How can a small protein grip a surface that mixes positive charges, aromatic rings and exposed backbone? Charged and polar groups need partners to repay the water they shed, while rings need a close fit. This site belongs to an RNA 2',3'-cyclic phosphodiesterase from Candidatus Pacearchaeota, and the binder is a 67-residue minibinder.

Target: MNTTRTFICIDFPSEIIKEITRVQGLIKRKKFTGKLTKPENLHLTLKFLGNINEEVLKKVQTQLSKIKFPQLECRLVQTGTFNYKLRPRIAWIKILGLNKLQKQIDTTIDSFPQEKRFMSHLTIARIKYTKTPKELINHISQIKTKPLKFQINEFKIKSSELKSPTPIYKTLETYQSTPPTKPKQK

Starting binder: MVAVDVYPIDEGYYYIKFYDEDSDDTTPYESYILNREKDQSFYVDFNGERFYVEVKDGDVTVERVDR

Co-folded model of the target and the binder:
């Protein structure tokens, strides 16, 4: 009867959060009505599961626990927007290095629709209104991120509670990358 | 020829982009953001072609239709 709104994601190290915050500051140089994603809510969604009951959640968690993956090297790349018709709605940063992990998750959790096309992105702002939509789209797309590389050692399954003013995310479980099979000896 | 890309975006949405596959520089595209948790359907006209878009049970389909 009870369901949990559930998704699978990664979180970011503090120095990447710092760079994302810098980019958010640059976005604000053009006027719009909307919200920047709070630092604690910054994440990259690998798969959205929707509202699932406890039985389905336990099955998914068991399936995810069997995934083996190495430490992943990721990189921030370009910024952009998702638009509704001609109006920007979401500003994002593209991230490289997660496509293989996303595909593993997607194929492993076979009772859910596979994503038709995955574009690895992190939402950094939600835009409600702008007087100048073309200028804002162009401004956001021209922002350059620092070419920072970073490591991802884990992914998480989280619940989402849609509350005002921002959603509340809770980590339900964390899945670690596979460590080296032998300890390093020097 | 009109192509359609469908991307999941976070928090239960789909991004749908209609564009001319054979023109990559100045040809505009048209896009939609759909709540995948809400069943819905509608028609899109782009570059003289018509499409039926449907979200049902958390899945999206886009089919070219005759006018």

All structures and effects on binding are computed, not measured. Each mutant is built from and compared with the working design, the best so far.

Binder S31, in the third strand, hydrogen-bonds to the backbone of target N83 and pairs backbone to backbone with K85. Is S31G an upgrade for binding?

Prediction: Yes, and it becomes the working design. Glycine keeps the K85 pairing, binder Y15 now bonds to the N83 backbone, and binder Y7 meets target F82. Removing the serine side chain may let its neighbours settle closer.

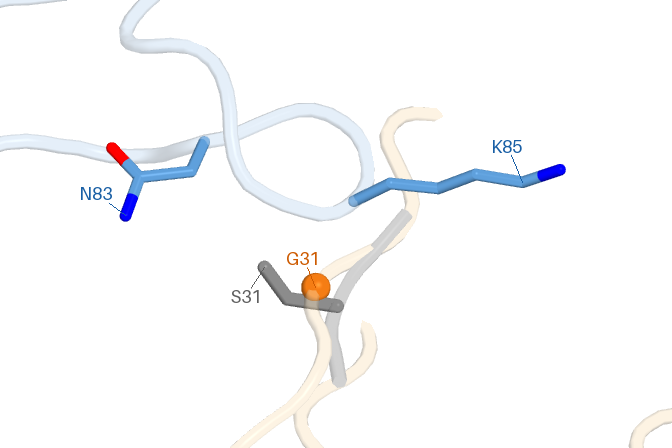
S31G with target N83 and K85; close-ups show the old side chain in gray, the new in orange and target residues in blue. Each close-up shows one of several predicted models, with close polar atoms joined by dashes; the text counts only contacts that most of the models share.

Binder Y15, in the second strand, lies against target F82 and N83 and bonds to the N83 backbone. Does Y15I improve binding?

Prediction: No, binding declines sharply, and no reliable complex emerges. Isoleucine is hydrophobic but probably lacks the reach and hydroxyl needed here.

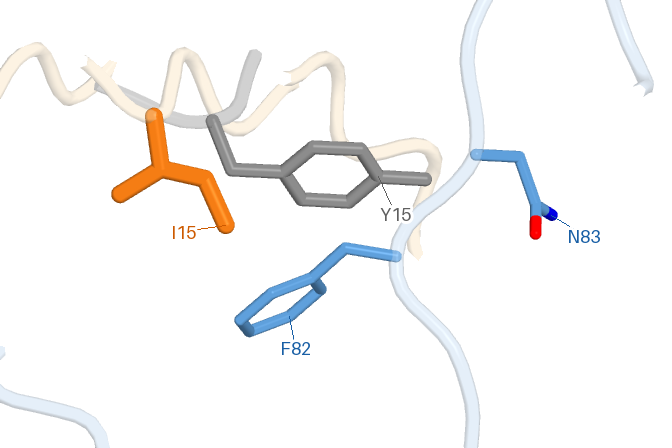
Y15I with target F82 and N83.

Binder D5, in the first strand, forms a salt bridge with target R117. Suppose D5E is introduced: what happens to binding?

Prediction: Probably little change. The longer glutamate only grazes R117, suggesting that the bridge contributes little.

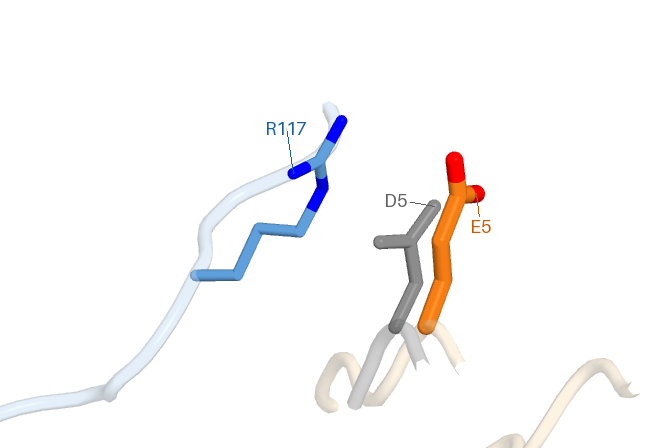
D5E with target R117.

Binder loop residue D10 hydrogen-bonds to target T123 and pairs with the charge of R126. Is D10W an upgrade?

Prediction: No, a large downgrade, with no dependable binding position. A bulky, neutral ring is probably a poor substitute for a compact carboxylate.

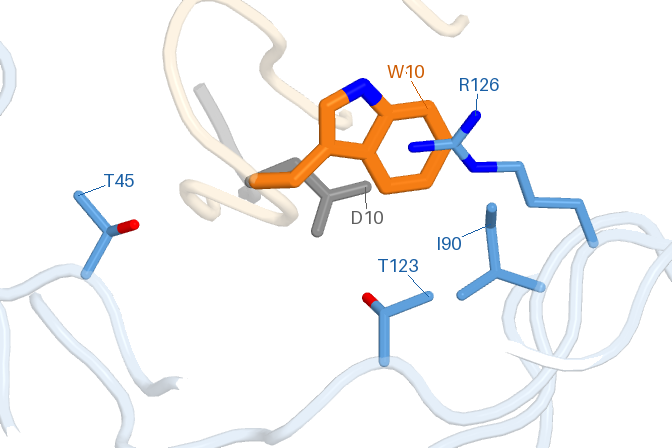
D10W with target T45, I90, T123 and R126.

Binder E30, in the third strand, just brushes target K85. Does the E30Y mutant bind better?

Prediction: Yes, binding improves, and E30Y is kept. Tyrosine rests against target K85 and L86, and binder Y29 gains a backbone bond to N83. Covering leucine and the lysine's hydrocarbon stem plausibly outweighs binder E11's lost contacts with target F7, H43 and F48.

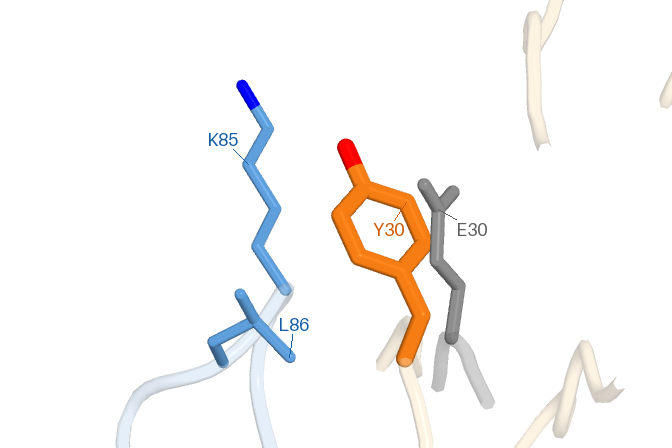
E30Y with target K85 and L86.

Binder G12 sits in a loop, in faint contact with target F48. What would G12S do to binding?

Prediction: It would probably weaken greatly, and no convincing complex forms. The contacts do not explain this, though the loop may need backbone angles that favor glycine.

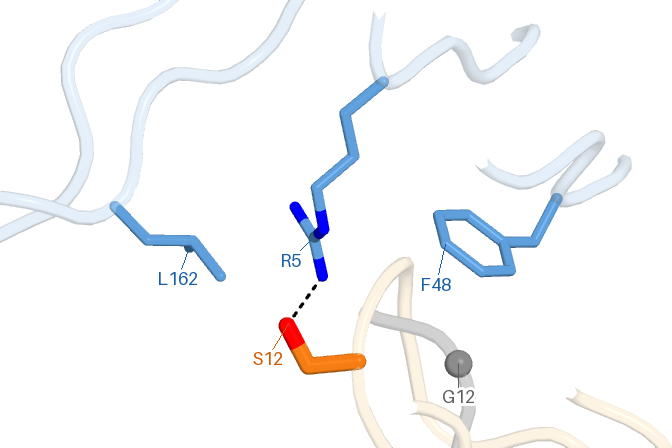
G12S with target R5, F48 and L162.

Binder P8, in the first strand, leans on target E115. Is P8D an upgrade?

Prediction: No, a downgrade. Aspartate bonds to the backbone of target K116, and its own backbone pairs with R117, but it puts negative charge beside E115. Binder R36 also loses its salt bridge to that glutamate. Repulsion likely outweighs the new bonds.

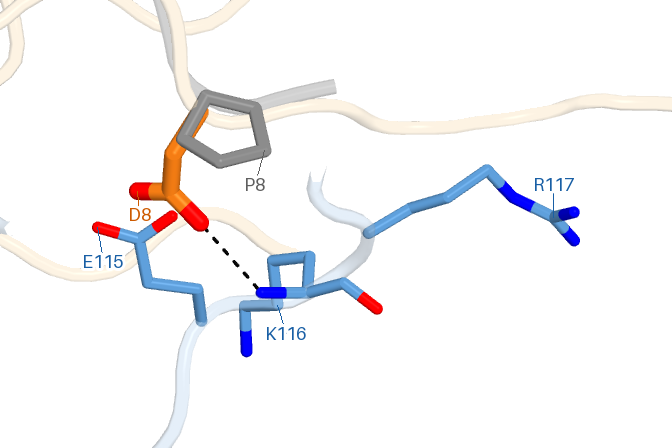
P8D with target E115, K116 and R117.

In the current working design, binder D10 hydrogen-bonds to target T123. Does D10Q improve binding?

Prediction: No, binding falls steeply, and the binder's placement is uncertain. Glutamine can hydrogen-bond, so this result, alongside tryptophan's, suggests a need for aspartate's short length, its charge or both.

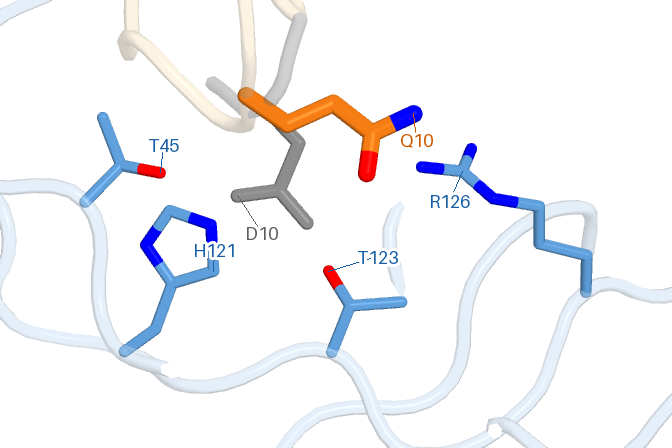
D10Q, overlaid on the earlier design's pose, with target T45, H121, T123 and R126.

In the loop before the binder's third strand, P28 contacts target I137 and the Y29 backbone bonds to target N83. Suppose P28L+Y29D is introduced: how does binding respond?

Prediction: It likely improves greatly, and both replacements are carried forward. D29 keeps the backbone bond and L28 only skims target L86 and K134, but binder T27 now nestles against K134 and I137. Binder E11 and I33 lose contact with target Y169 and F82, respectively. A reshaped loop may explain the gain, though neither replacement can be credited alone.

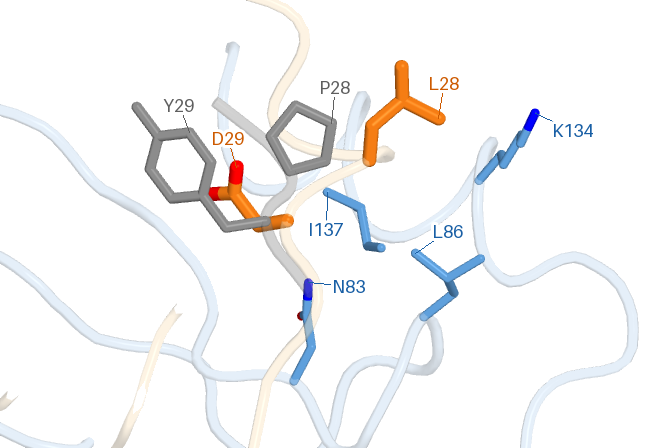
P28L+Y29D with target N83, L86, K134 and I137.

Binder Y15 still lies against target F82 and N83, bonding to the latter's backbone. Is Y15N an upgrade?

Prediction: No, a severe downgrade, without a trustworthy pose. Polarity alone seems no more sufficient than isoleucine's hydrophobicity, pointing to tyrosine's combination of ring and hydroxyl.

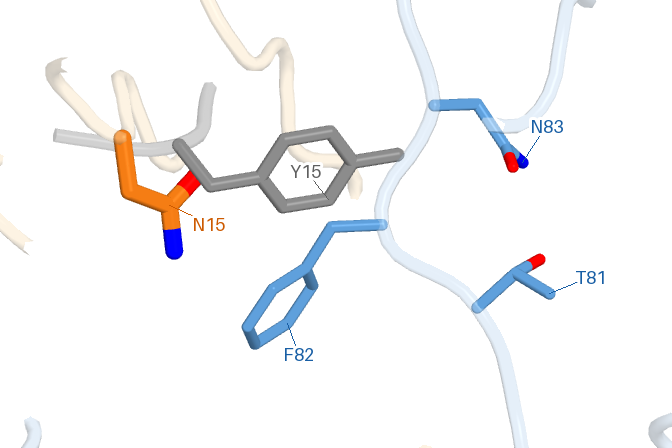
Y15N with target T81, F82 and N83.

In the binder's first two strands, Y7 touches target M119 and Y14 has no consistent target partner. Does Y7I+Y14W improve binding?

Prediction: No, binding is on a par, so the pair is not kept. I7 contacts target F82 and M119, W14 grazes E115 and R117, and binder E11 regains its bond to Y169. Both positions seem tolerant, unless the effects cancel.

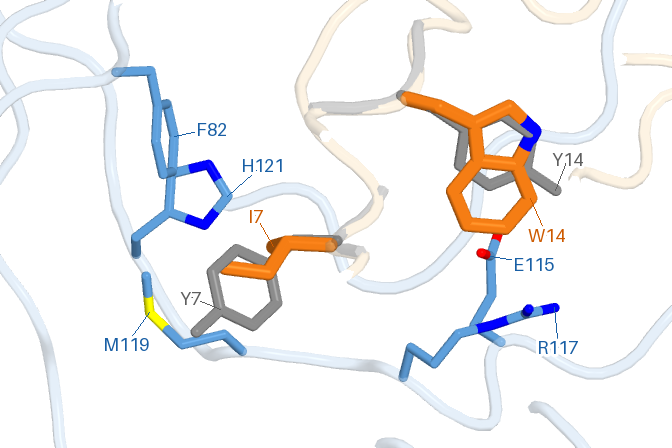
Y7I+Y14W with target F82, E115, R117, M119 and H121.

Binder loop residue E11 lies against target F7 and F48, hydrogen-bonds to H43 and T45, and bonds through its backbone to R5. Binder T27 contacts target K134 and I137. What would E11L+T27M do?

Prediction: Binding would probably weaken greatly. L11 fits against target F7, T45, F48 and Y169 but makes none of the former hydrogen bonds, and M27 shifts to S141. Binder D10 also loses its bond to target T123. Either replacement, or both, could be responsible.

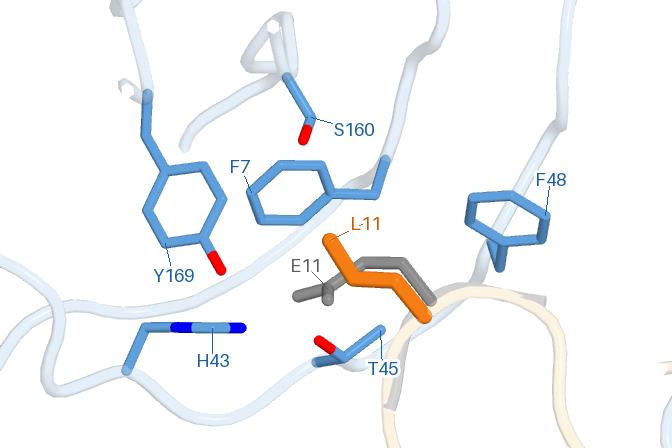
E11L with target F7, H43, T45, F48, S160 and Y169.

Binder V6, in the first strand, rests on target R117, while binder Y15 holds F82 and N83. Is V6L+Y15I an upgrade?

Prediction: No, a large downgrade. L6 hardly reaches R117, and I15 keeps F82 but loses N83. Binder Y14 gains a bond to target E115, while D10 loses T123. Y15I is the likely cause, given its earlier effect alone.

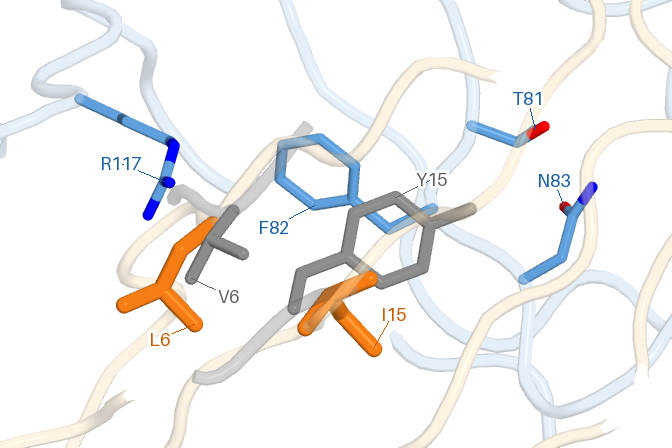
V6L+Y15I with target T81, F82, N83 and R117.

Binder loop residue R36 makes a salt bridge with target E115. Does R36K improve binding?

Prediction: No, binding is about level, and arginine stays. Lysine keeps the charge but only brushes target F48 and E115, so this bridge appears dispensable.

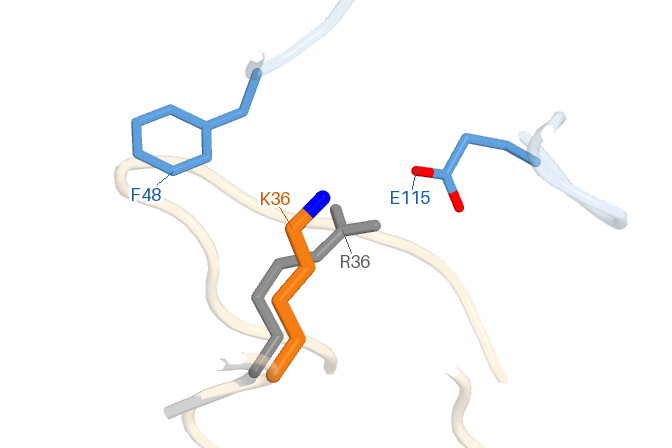
R36K with target F48 and E115.

Binder V6 remains against target R117. Suppose V6I is introduced: what happens?

Prediction: Probably little change, and valine stays. Isoleucine touches target K116 and R117 only lightly, so its extra carbon seems to find nothing to fill.

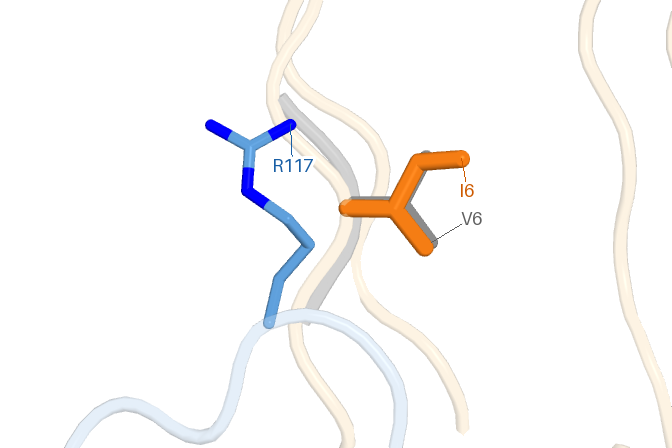
V6I with target R117.

Binder E11 retains its contacts with target R5, F7, H43, T45 and F48. Is E11I an upgrade?

Prediction: No, a sideways move, and it is not adopted. Isoleucine keeps the backbone bond to R5 and lies against target F7, H43, F48 and Y169. Packing may compensate for the lost side-chain hydrogen bonds. Losing the charge alone is therefore unlikely to explain E11L+T27M, where the R5 bond also disappears and T27 is replaced.

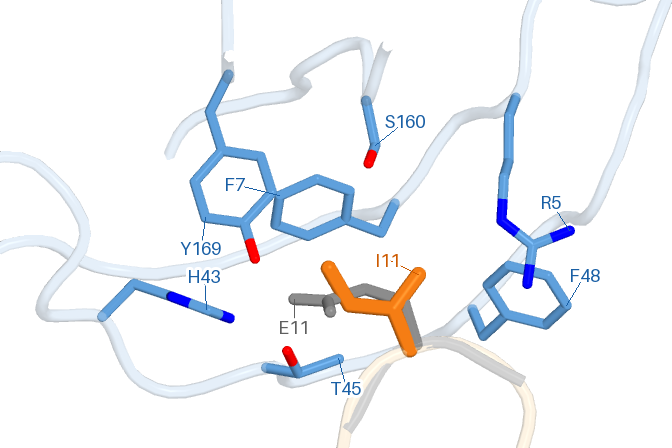
E11I with target R5, F7, H43, T45, F48, S160 and Y169.

The best design overall carries P28L+Y29D+E30Y+S31G. It is predicted to bind far better than the start, with a confidently modelled interface.

Final binder: MVAVDVYPIDEGYYYIKFYDEDSDDTTLDYGYILNREKDQSFYVDFNGERFYVEVKDGDVTVERVDR

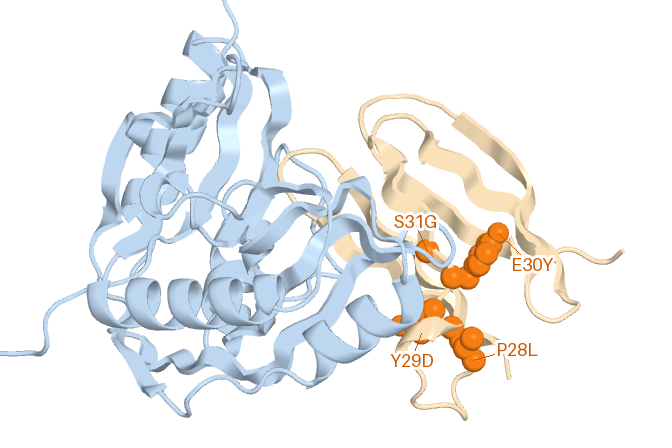
The final complex, with the target in pale blue, the binder in pale orange and side chains that differ from the start as orange spheres.

What does this target want? The predictions favor keeping binder D10 by target T123 and R126, glycine at binder position 12, and binder Y15 against target F82 and N83. Binder position 11 accepts glutamate or isoleucine among the target's aromatic rings, both preserving the backbone bond to R5.

The predicted gains come from the binder's third strand and the loop before it: glycine at 31 paired with the target K85 backbone, tyrosine at 30 covering K85 and L86, and L28 with D29, in whose presence T27 reaches target K134 and I137. Conservative replacements at binder positions 5, 6 and 36 offer little. The predictions argue against an acid at position 8 beside target E115, longer neutral side chains at 10, serine at 12, and trading the ring at 15 for something smaller.